The target was the thiol:disulfide interchange protein DsbD N-terminal domain-containing protein from Mucilaginibacter sp. PPCGB 2223.

Target sequence: MFLALLCCCQTICLGQILKPVKWSYASKKLDEHHAVIYFKADIDDGWHIYSLNQPDGGPKKTTFVLNRNTGFTANGKPIEPKPKKHFEKAFGIYVYYFEHSVIFQQKILIKKPQTTIKGTLTFMVCNNHQCLSPEDIEFAIPIN

Starting minibinder: DDARAIRIMQRHLDYVKRTLKKDDSEKVLNKLRKETYKLLVAMQGKMPEKDFYDFKMEFKKLLQ

Modelled complex:
């Protein structure tokens, strides 16, 4: 009886995977030819992700790569809100980041009805003590 | 190639450790911070991403 509880505790510790960011998606069709897709990150307290414009050599910037499809084209670059700024002493650079929640936007030119926007989102999440490896997440966002 | 880039990063990590063992003054730290950042910019994309960010974290621990 007592040893079974210790085994469950050890199993729980091994099965605990840090997932400090939850991504969700939405779309808004503005008219027959125009839509906006949204990428929302909900970020656990103490964690942060990085600006679309974070320079090389620093932390991994957030990116959205849309798979090419005859049903749509990207209308300009992704849009981010104003990021927070921090001086990273270890490398003598500024780091631009988001905490708590952030919504990124991508304008879309619709070429065919009932188009689904597929692609890959890449991000890196850190706290003050560690960074997790950059992750690639595939998304599929229908435009209706 | 990946192996060459990893060797370059490891050699720099060893150099940083040896240097800080002798002199960990802010003047020396600032020199190492600049040198390390230049190397990180040059090596990004030259090795598997996991290895690159593992090295970057080791440098951050030493240079913060």

All structures and binding changes here were predicted by computation, not measured.

## Variant 1: Glu49→Asp

Glu49→Asp appeared inconsequential for predicted binding. On the binder's third helix, glutamate had formed a salt bridge with target Lys60, and the shorter aspartate still reached it, so charge seemed to matter more than length. The starting design remained the running best.

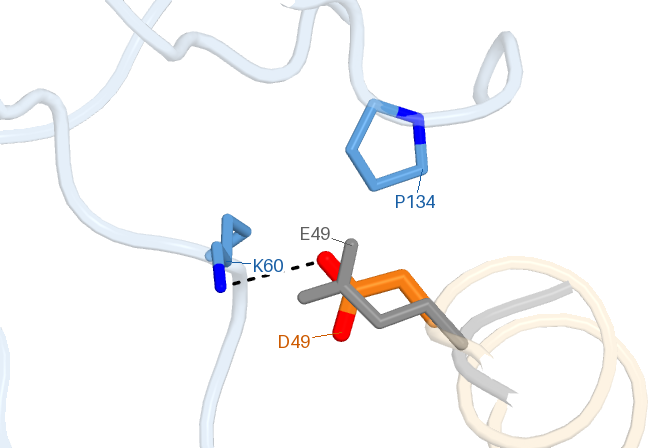
Glu49→Asp, with the old side chain in gray, the new one in orange, and target Lys60 and Pro134 in blue. Only one of the repeated predictions is pictured each time, with dashes for its possible hydrogen bonds; the discussion ignores those that don't recur across predictions.

## Variant 2: Lys56→Phe

When Lys56→Phe was introduced, predicted binding improved. This third-helix lysine had rested against target Gly58 and Phe91. Phenylalanine kept both and added target Pro59 and Met124, while nearby binder contacts rearranged. A ring plausibly suited this largely nonpolar patch better than a flexible, charged chain. This became the running best.

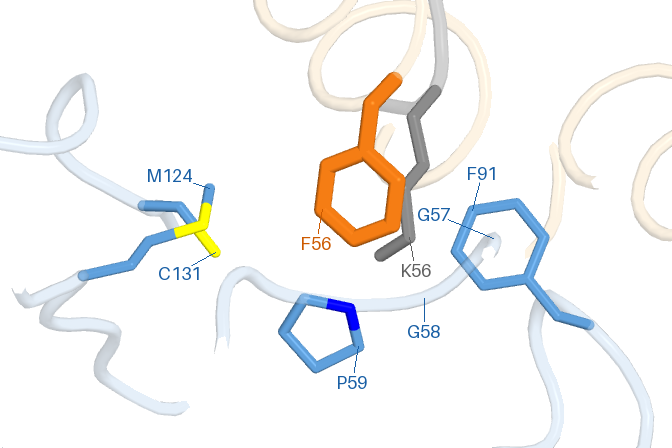
Lys56→Phe beside target Gly58, Pro59, Phe91 and Met124.

## Variant 3: Glu49→Asp and Leu63→Lys

Glu49→Asp with Leu63→Lys gave what was predicted to be a far poorer binder than the running best. Aspartate retained the bridge to target Lys60, but near the binder's C-terminus, lysine lost leucine's contact with target Ala90. Since the aspartate had been harmless alone, suspicion fell on placing a charge beside that alanine. The pair was dropped.

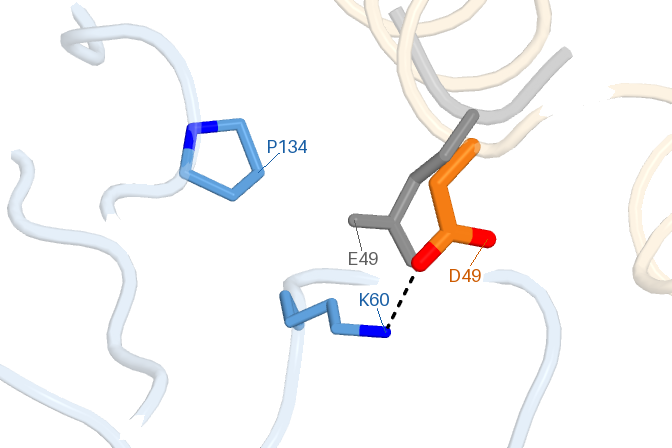
Glu49→Asp near target Lys60 and Pro134.

## Variant 4: Leu40→Tyr

Leu40→Tyr was expected to leave the complex about as stable. On the binder's second helix, leucine had touched target Gly57 and Phe91, whereas tyrosine touched only Phe91. Contacts came and went elsewhere, perhaps cancelling out: binder Tyr37, for example, moved its hydrogen bond from the backbone of target Asp56 to that of Gly57. Leucine stayed.

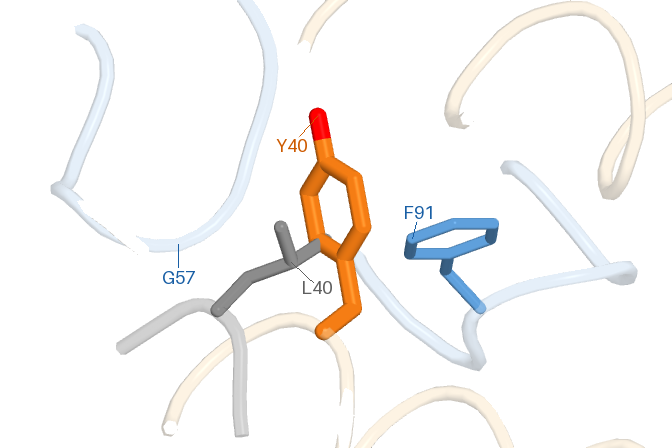
Leu40→Tyr with target Gly57 and Phe91.

## Variant 5: Tyr53→Trp

The Tyr53→Trp variant was predicted to bind less strongly. From the third helix, either ring lay against target Pro59, Lys60, Met124 and Pro134. But one turn along, binder Met57 lost touch with target Met124, so the bulkier ring may have disturbed its neighbour. Tyrosine was retained.

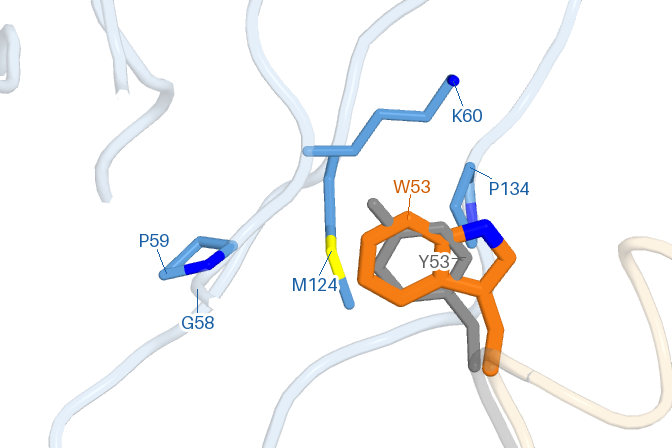
Tyr53→Trp among target Pro59, Lys60, Met124 and Pro134.

## Variant 6: Tyr37→Gly and Phe56→Leu

Together, Tyr37→Gly and Phe56→Leu appeared detrimental to modelled binding. The second-helix tyrosine had hydrogen-bonded to the backbone of target Asp56 and covered target Gly57, Phe91 and Ile93; glycine merely grazed Phe91. Leucine, meanwhile, gave up target Pro59 and Met124. Either loss could have hurt, and neither edit was kept.

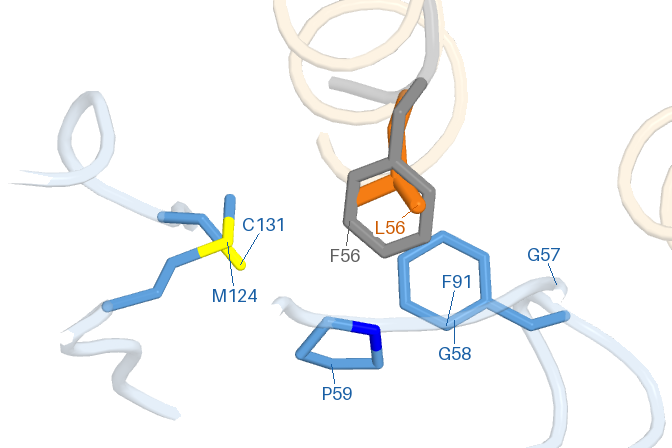
Phe56→Leu beside target Gly58, Pro59, Phe91 and Met124.

## Variant 7: Met57→Phe

With Met57→Phe in the running best, computed binding improved. This third-helix methionine had touched target Met124, Cys131, Leu132 and Ser133, and phenylalanine kept just the first two. However, binder Tyr53 gained hydrogen bonds to the target backbone at Gly58 and Lys60, suggesting that the rigid ring helped seat its neighbour. The edit was carried forward alongside Phe56.

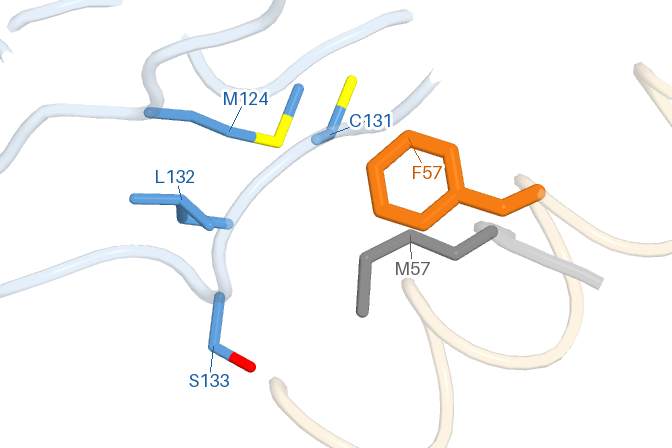
Met57→Phe with target Met124, Cys131, Leu132 and Ser133.

## Variant 8: Phe56→Ile

Phe56→Ile made for a poorer predicted binder than the running best. Isoleucine still met target Gly58 and Phe91 but, like leucine earlier, missed Pro59, and binder Tyr53 lost its hydrogen bond to target Gly58. Being hydrophobic was apparently not enough without a ring's reach and flat face. Phenylalanine stayed.

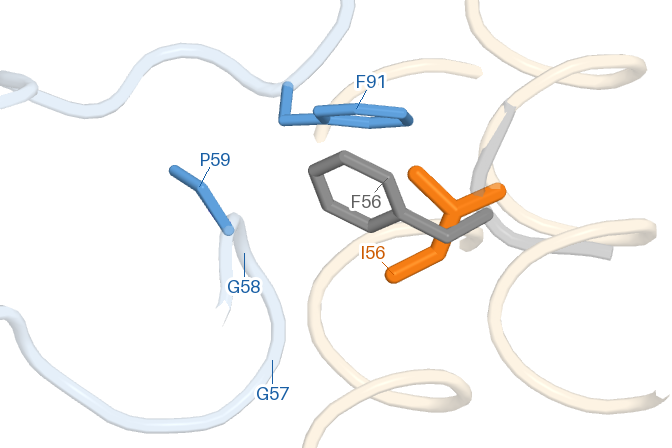
Phe56→Ile near target Gly58, Pro59 and Phe91.

## Variant 9: Gln44→Arg and Tyr53→Phe

Gln44→Arg plus Tyr53→Phe was expected to weaken the complex. In the binder's loop, arginine traded glutamine's hydrogen bond to the backbone of target Gly57 for one to Gly58, and brought positive charge near target Lys60. Phenylalanine preserved tyrosine's packing but, lacking the hydroxyl, lost both bonds to the target backbone. Repulsion, lost bonds or both could have been responsible, and the pair was discarded.

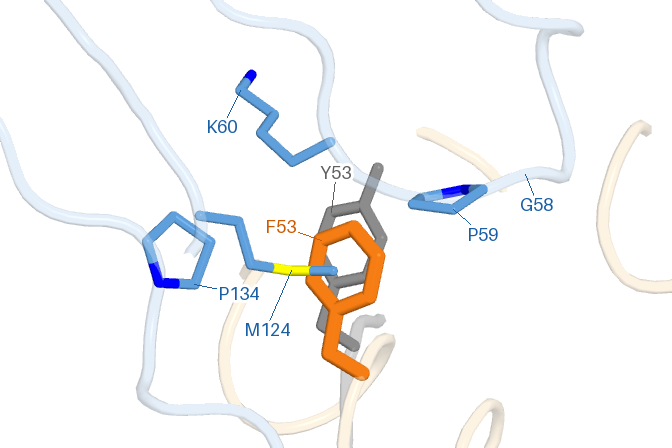
Tyr53→Phe among target Gly58, Pro59, Lys60, Met124 and Pro134.

## Variant 10: Leu63→Met

The Leu63→Met variant bound less strongly in the prediction. Both side chains touched target Ala90, so the direct contact explained little, although binder Lys60 lost its packing against target Glu88. Perhaps compact, branched leucine fitted more snugly than a long, flexible chain. It was retained.

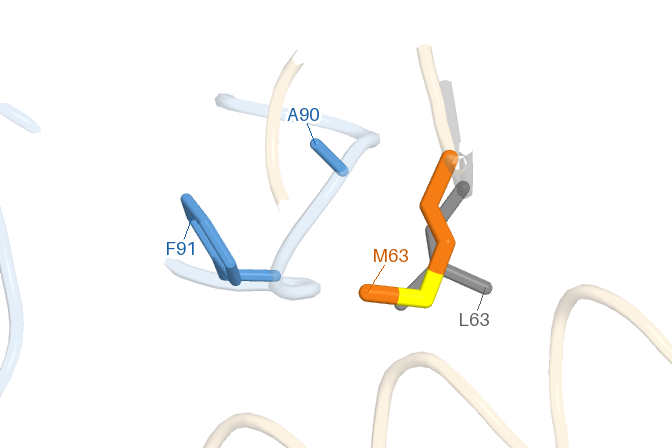
Leu63→Met beside target Ala90 and Phe91.

## Variant 11: Lys60→Tyr

Lys60→Tyr in the binder appeared harmful to predicted binding. This third-helix lysine had lain against target Glu88 and Phe91, forming a salt bridge with the glutamate. Tyrosine touched both and added target Ala90, but that apparently could not repay the lost charge pair. The running best was unchanged.

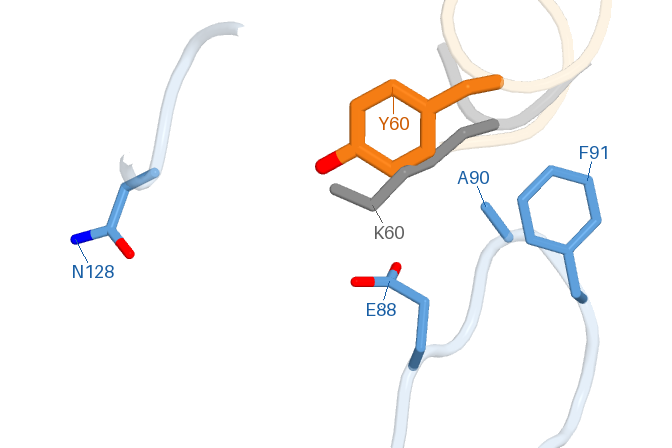
Binder Lys60→Tyr with target Glu88, Ala90 and Phe91.

## Variant 12: Glu49→Asp and Phe56→Tyr

When Glu49→Asp and Phe56→Tyr entered together, modelled binding improved. Aspartate kept the bridge to target Lys60 while letting go of Pro134, and tyrosine met target Gly58, Pro59 and Phe91 just as phenylalanine had. The contacts therefore did not explain the gain. Aspartate's earlier neutrality hinted at the tyrosine, but that edit was never tested alone. Both joined the running best.

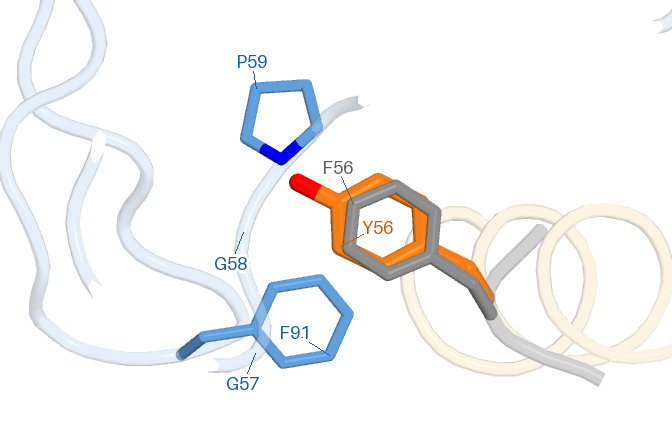
Phe56→Tyr near target Gly57, Gly58, Pro59 and Phe91.

## Variant 13: Phe52→Ser and Lys60→Tyr

Phe52→Ser with Lys60→Tyr yielded a far poorer predicted binder. The third-helix phenylalanine had only brushed target Gly57 and Gly58, while the lysine had bridged to target Glu88. Neither replacement held a lasting contact, and the binder shifted on the target. Phe52 may have supported the binder's own fold, though its role was not isolated. Both edits were dropped.

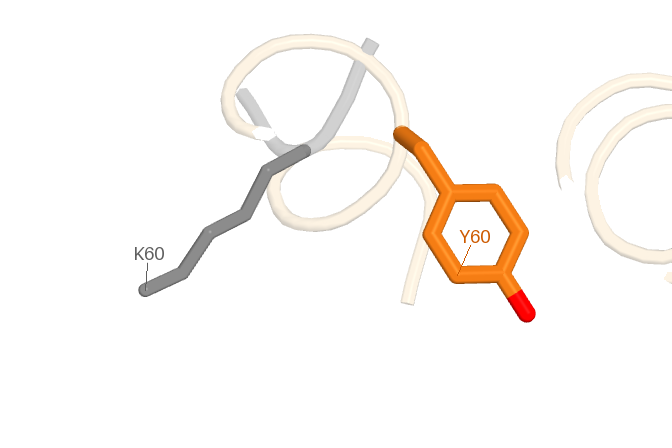
Binder Lys60→Tyr, with the old binder overlaid on the new pose and no target residue near enough to draw.

## Variant 14: Glu26→Lys

Glu26→Lys was expected to leave the strength of the complex essentially unchanged. The second-helix glutamate had formed a salt bridge with target Lys89, and lysine found no stable partner. That bridge seemed dispensable, perhaps because water screened it. The edit was not carried forward.

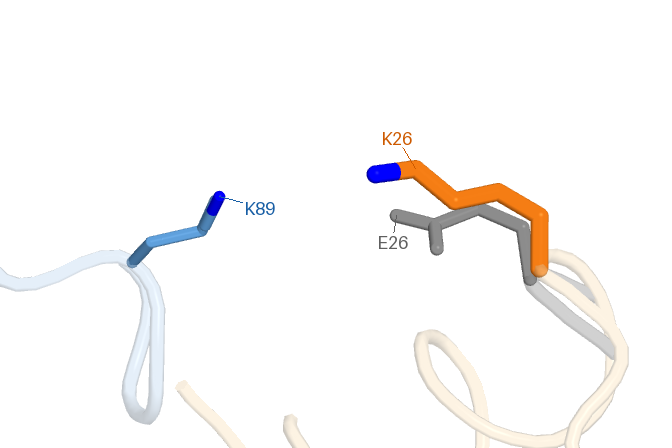
Glu26→Lys with target Lys89.

## Variant 15: Arg33→Trp and Gln44→Thr

The variant carrying Arg33→Trp and Gln44→Thr was predicted to bind far less strongly. On the second helix, tryptophan kept arginine's packing with target Lys89 and Ala90 and added Phe91, but the hydrogen bond to the target backbone moved from Lys89 to Ala90. Threonine kept glutamine's bond to target Gly57 and also touched Asp56. Binder Glu26 lost its seemingly dispensable bridge. None of this readily explained so large a drop, and neither edit survived.

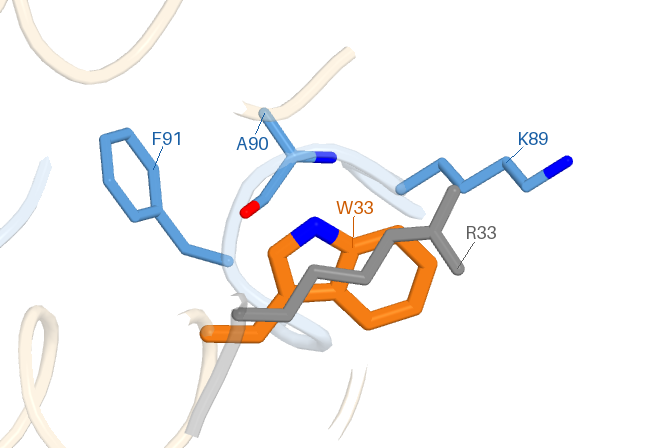
Arg33→Trp beside target Lys89, Ala90 and Phe91.

## Variant 16: Phe59→Trp

Phe59→Trp appeared to make little difference to computed binding. Either ring leaned from the third helix onto target Phe91, so the extra bulk seemed tolerated but found no new partner. Phenylalanine stayed.

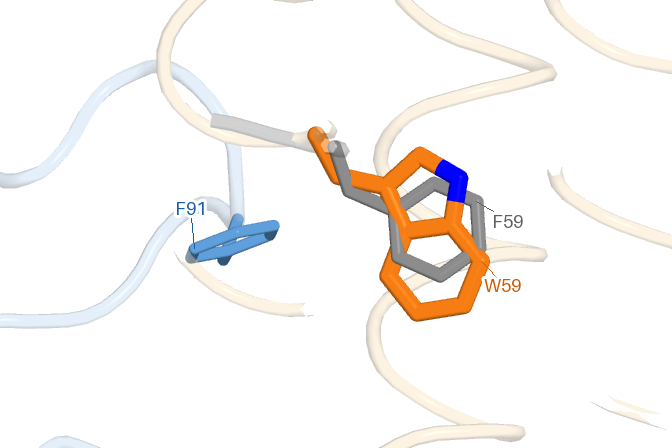
Phe59→Trp with target Phe91.

## Variant 17: Lys50→Gln and Tyr56→Gln

When Lys50→Gln and Tyr56→Gln were introduced into the third helix, predicted binding declined. Binder Gln50 hydrogen-bonded to target Ser133, which lysine had scarcely reached. Binder Gln56 bonded to the target backbone at Gly57 and Gly58 but lost Pro59, and binder Tyr53 lost both its hydrogen bonds. The new polar contacts apparently could not replace what the ring had supported. The pair was set aside.

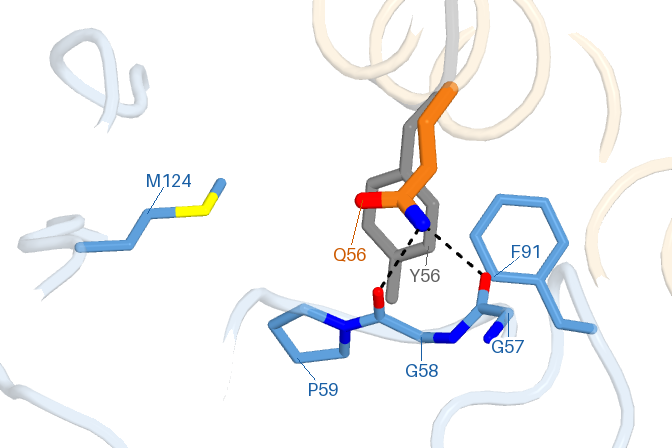
Tyr56→Gln among target Gly57, Gly58, Pro59 and Phe91.

## Variant 18: Lys60→Glu

Lys60→Glu left the binder poorer than the running best in the prediction. Packing against target Glu88 and Phe91 persisted, but the salt bridge gave way to two neighbouring negative charges. As with tyrosine here, losing the positive charge probably mattered, so lysine remained.

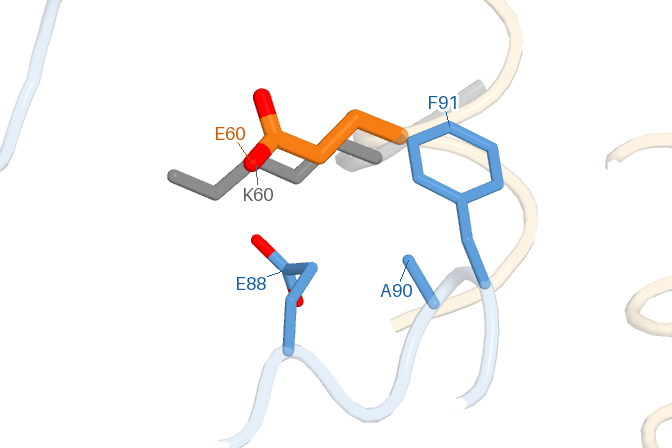
Binder Lys60→Glu near target Glu88, Ala90 and Phe91.

## What the predictions favored

The overall best was variant 12, which differed from the start by Glu49→Asp, Lys56→Tyr and Met57→Phe. It was predicted to bind far better than the starting design, with a confidently modelled interface.

Final sequence: DDARAIRIMQRHLDYVKRTLKKDDSEKVLNKLRKETYKLLVAMQGKMPDKDFYDFYFEFKKLLQ

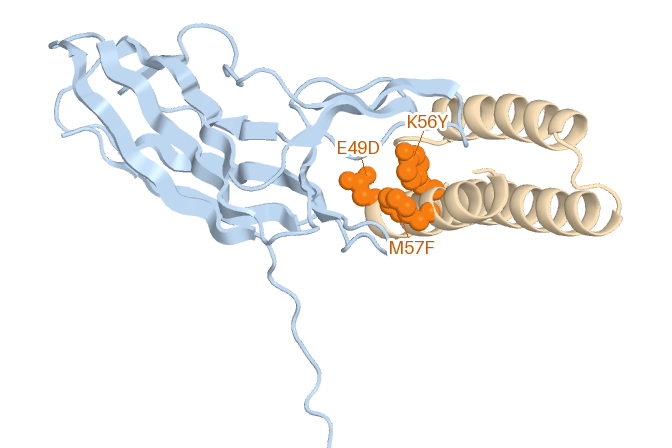
The final complex, with the target in pale blue, the binder in pale orange and the side chains that differ from the start as orange spheres.

So what did this target want? The predictions favored an aromatic face on the binder's third helix. Position 56 did best with tyrosine or phenylalanine spanning target Gly58, Pro59 and Phe91. Binder Phe57 met target Met124, Cys126 and Cys131, while binder Tyr53 combined ring packing with hydrogen bonds to the target backbone.

Around that face, they favored lysine at binder position 60, opposite target Glu88, and leucine at 63, against target Ala90. Either acid at 49 paired with target Lys60. Binder Arg33, Tyr37 and Gln44 bonded to the target backbone and seemed worth keeping, though they were changed only in paired edits. Positions 26, 40 and 59 tolerated the one replacement tried at each.

The predictions argued against non-aromatic side chains at 56, tryptophan at 53, long flexible chains at 63, and giving up the positive charge at 60.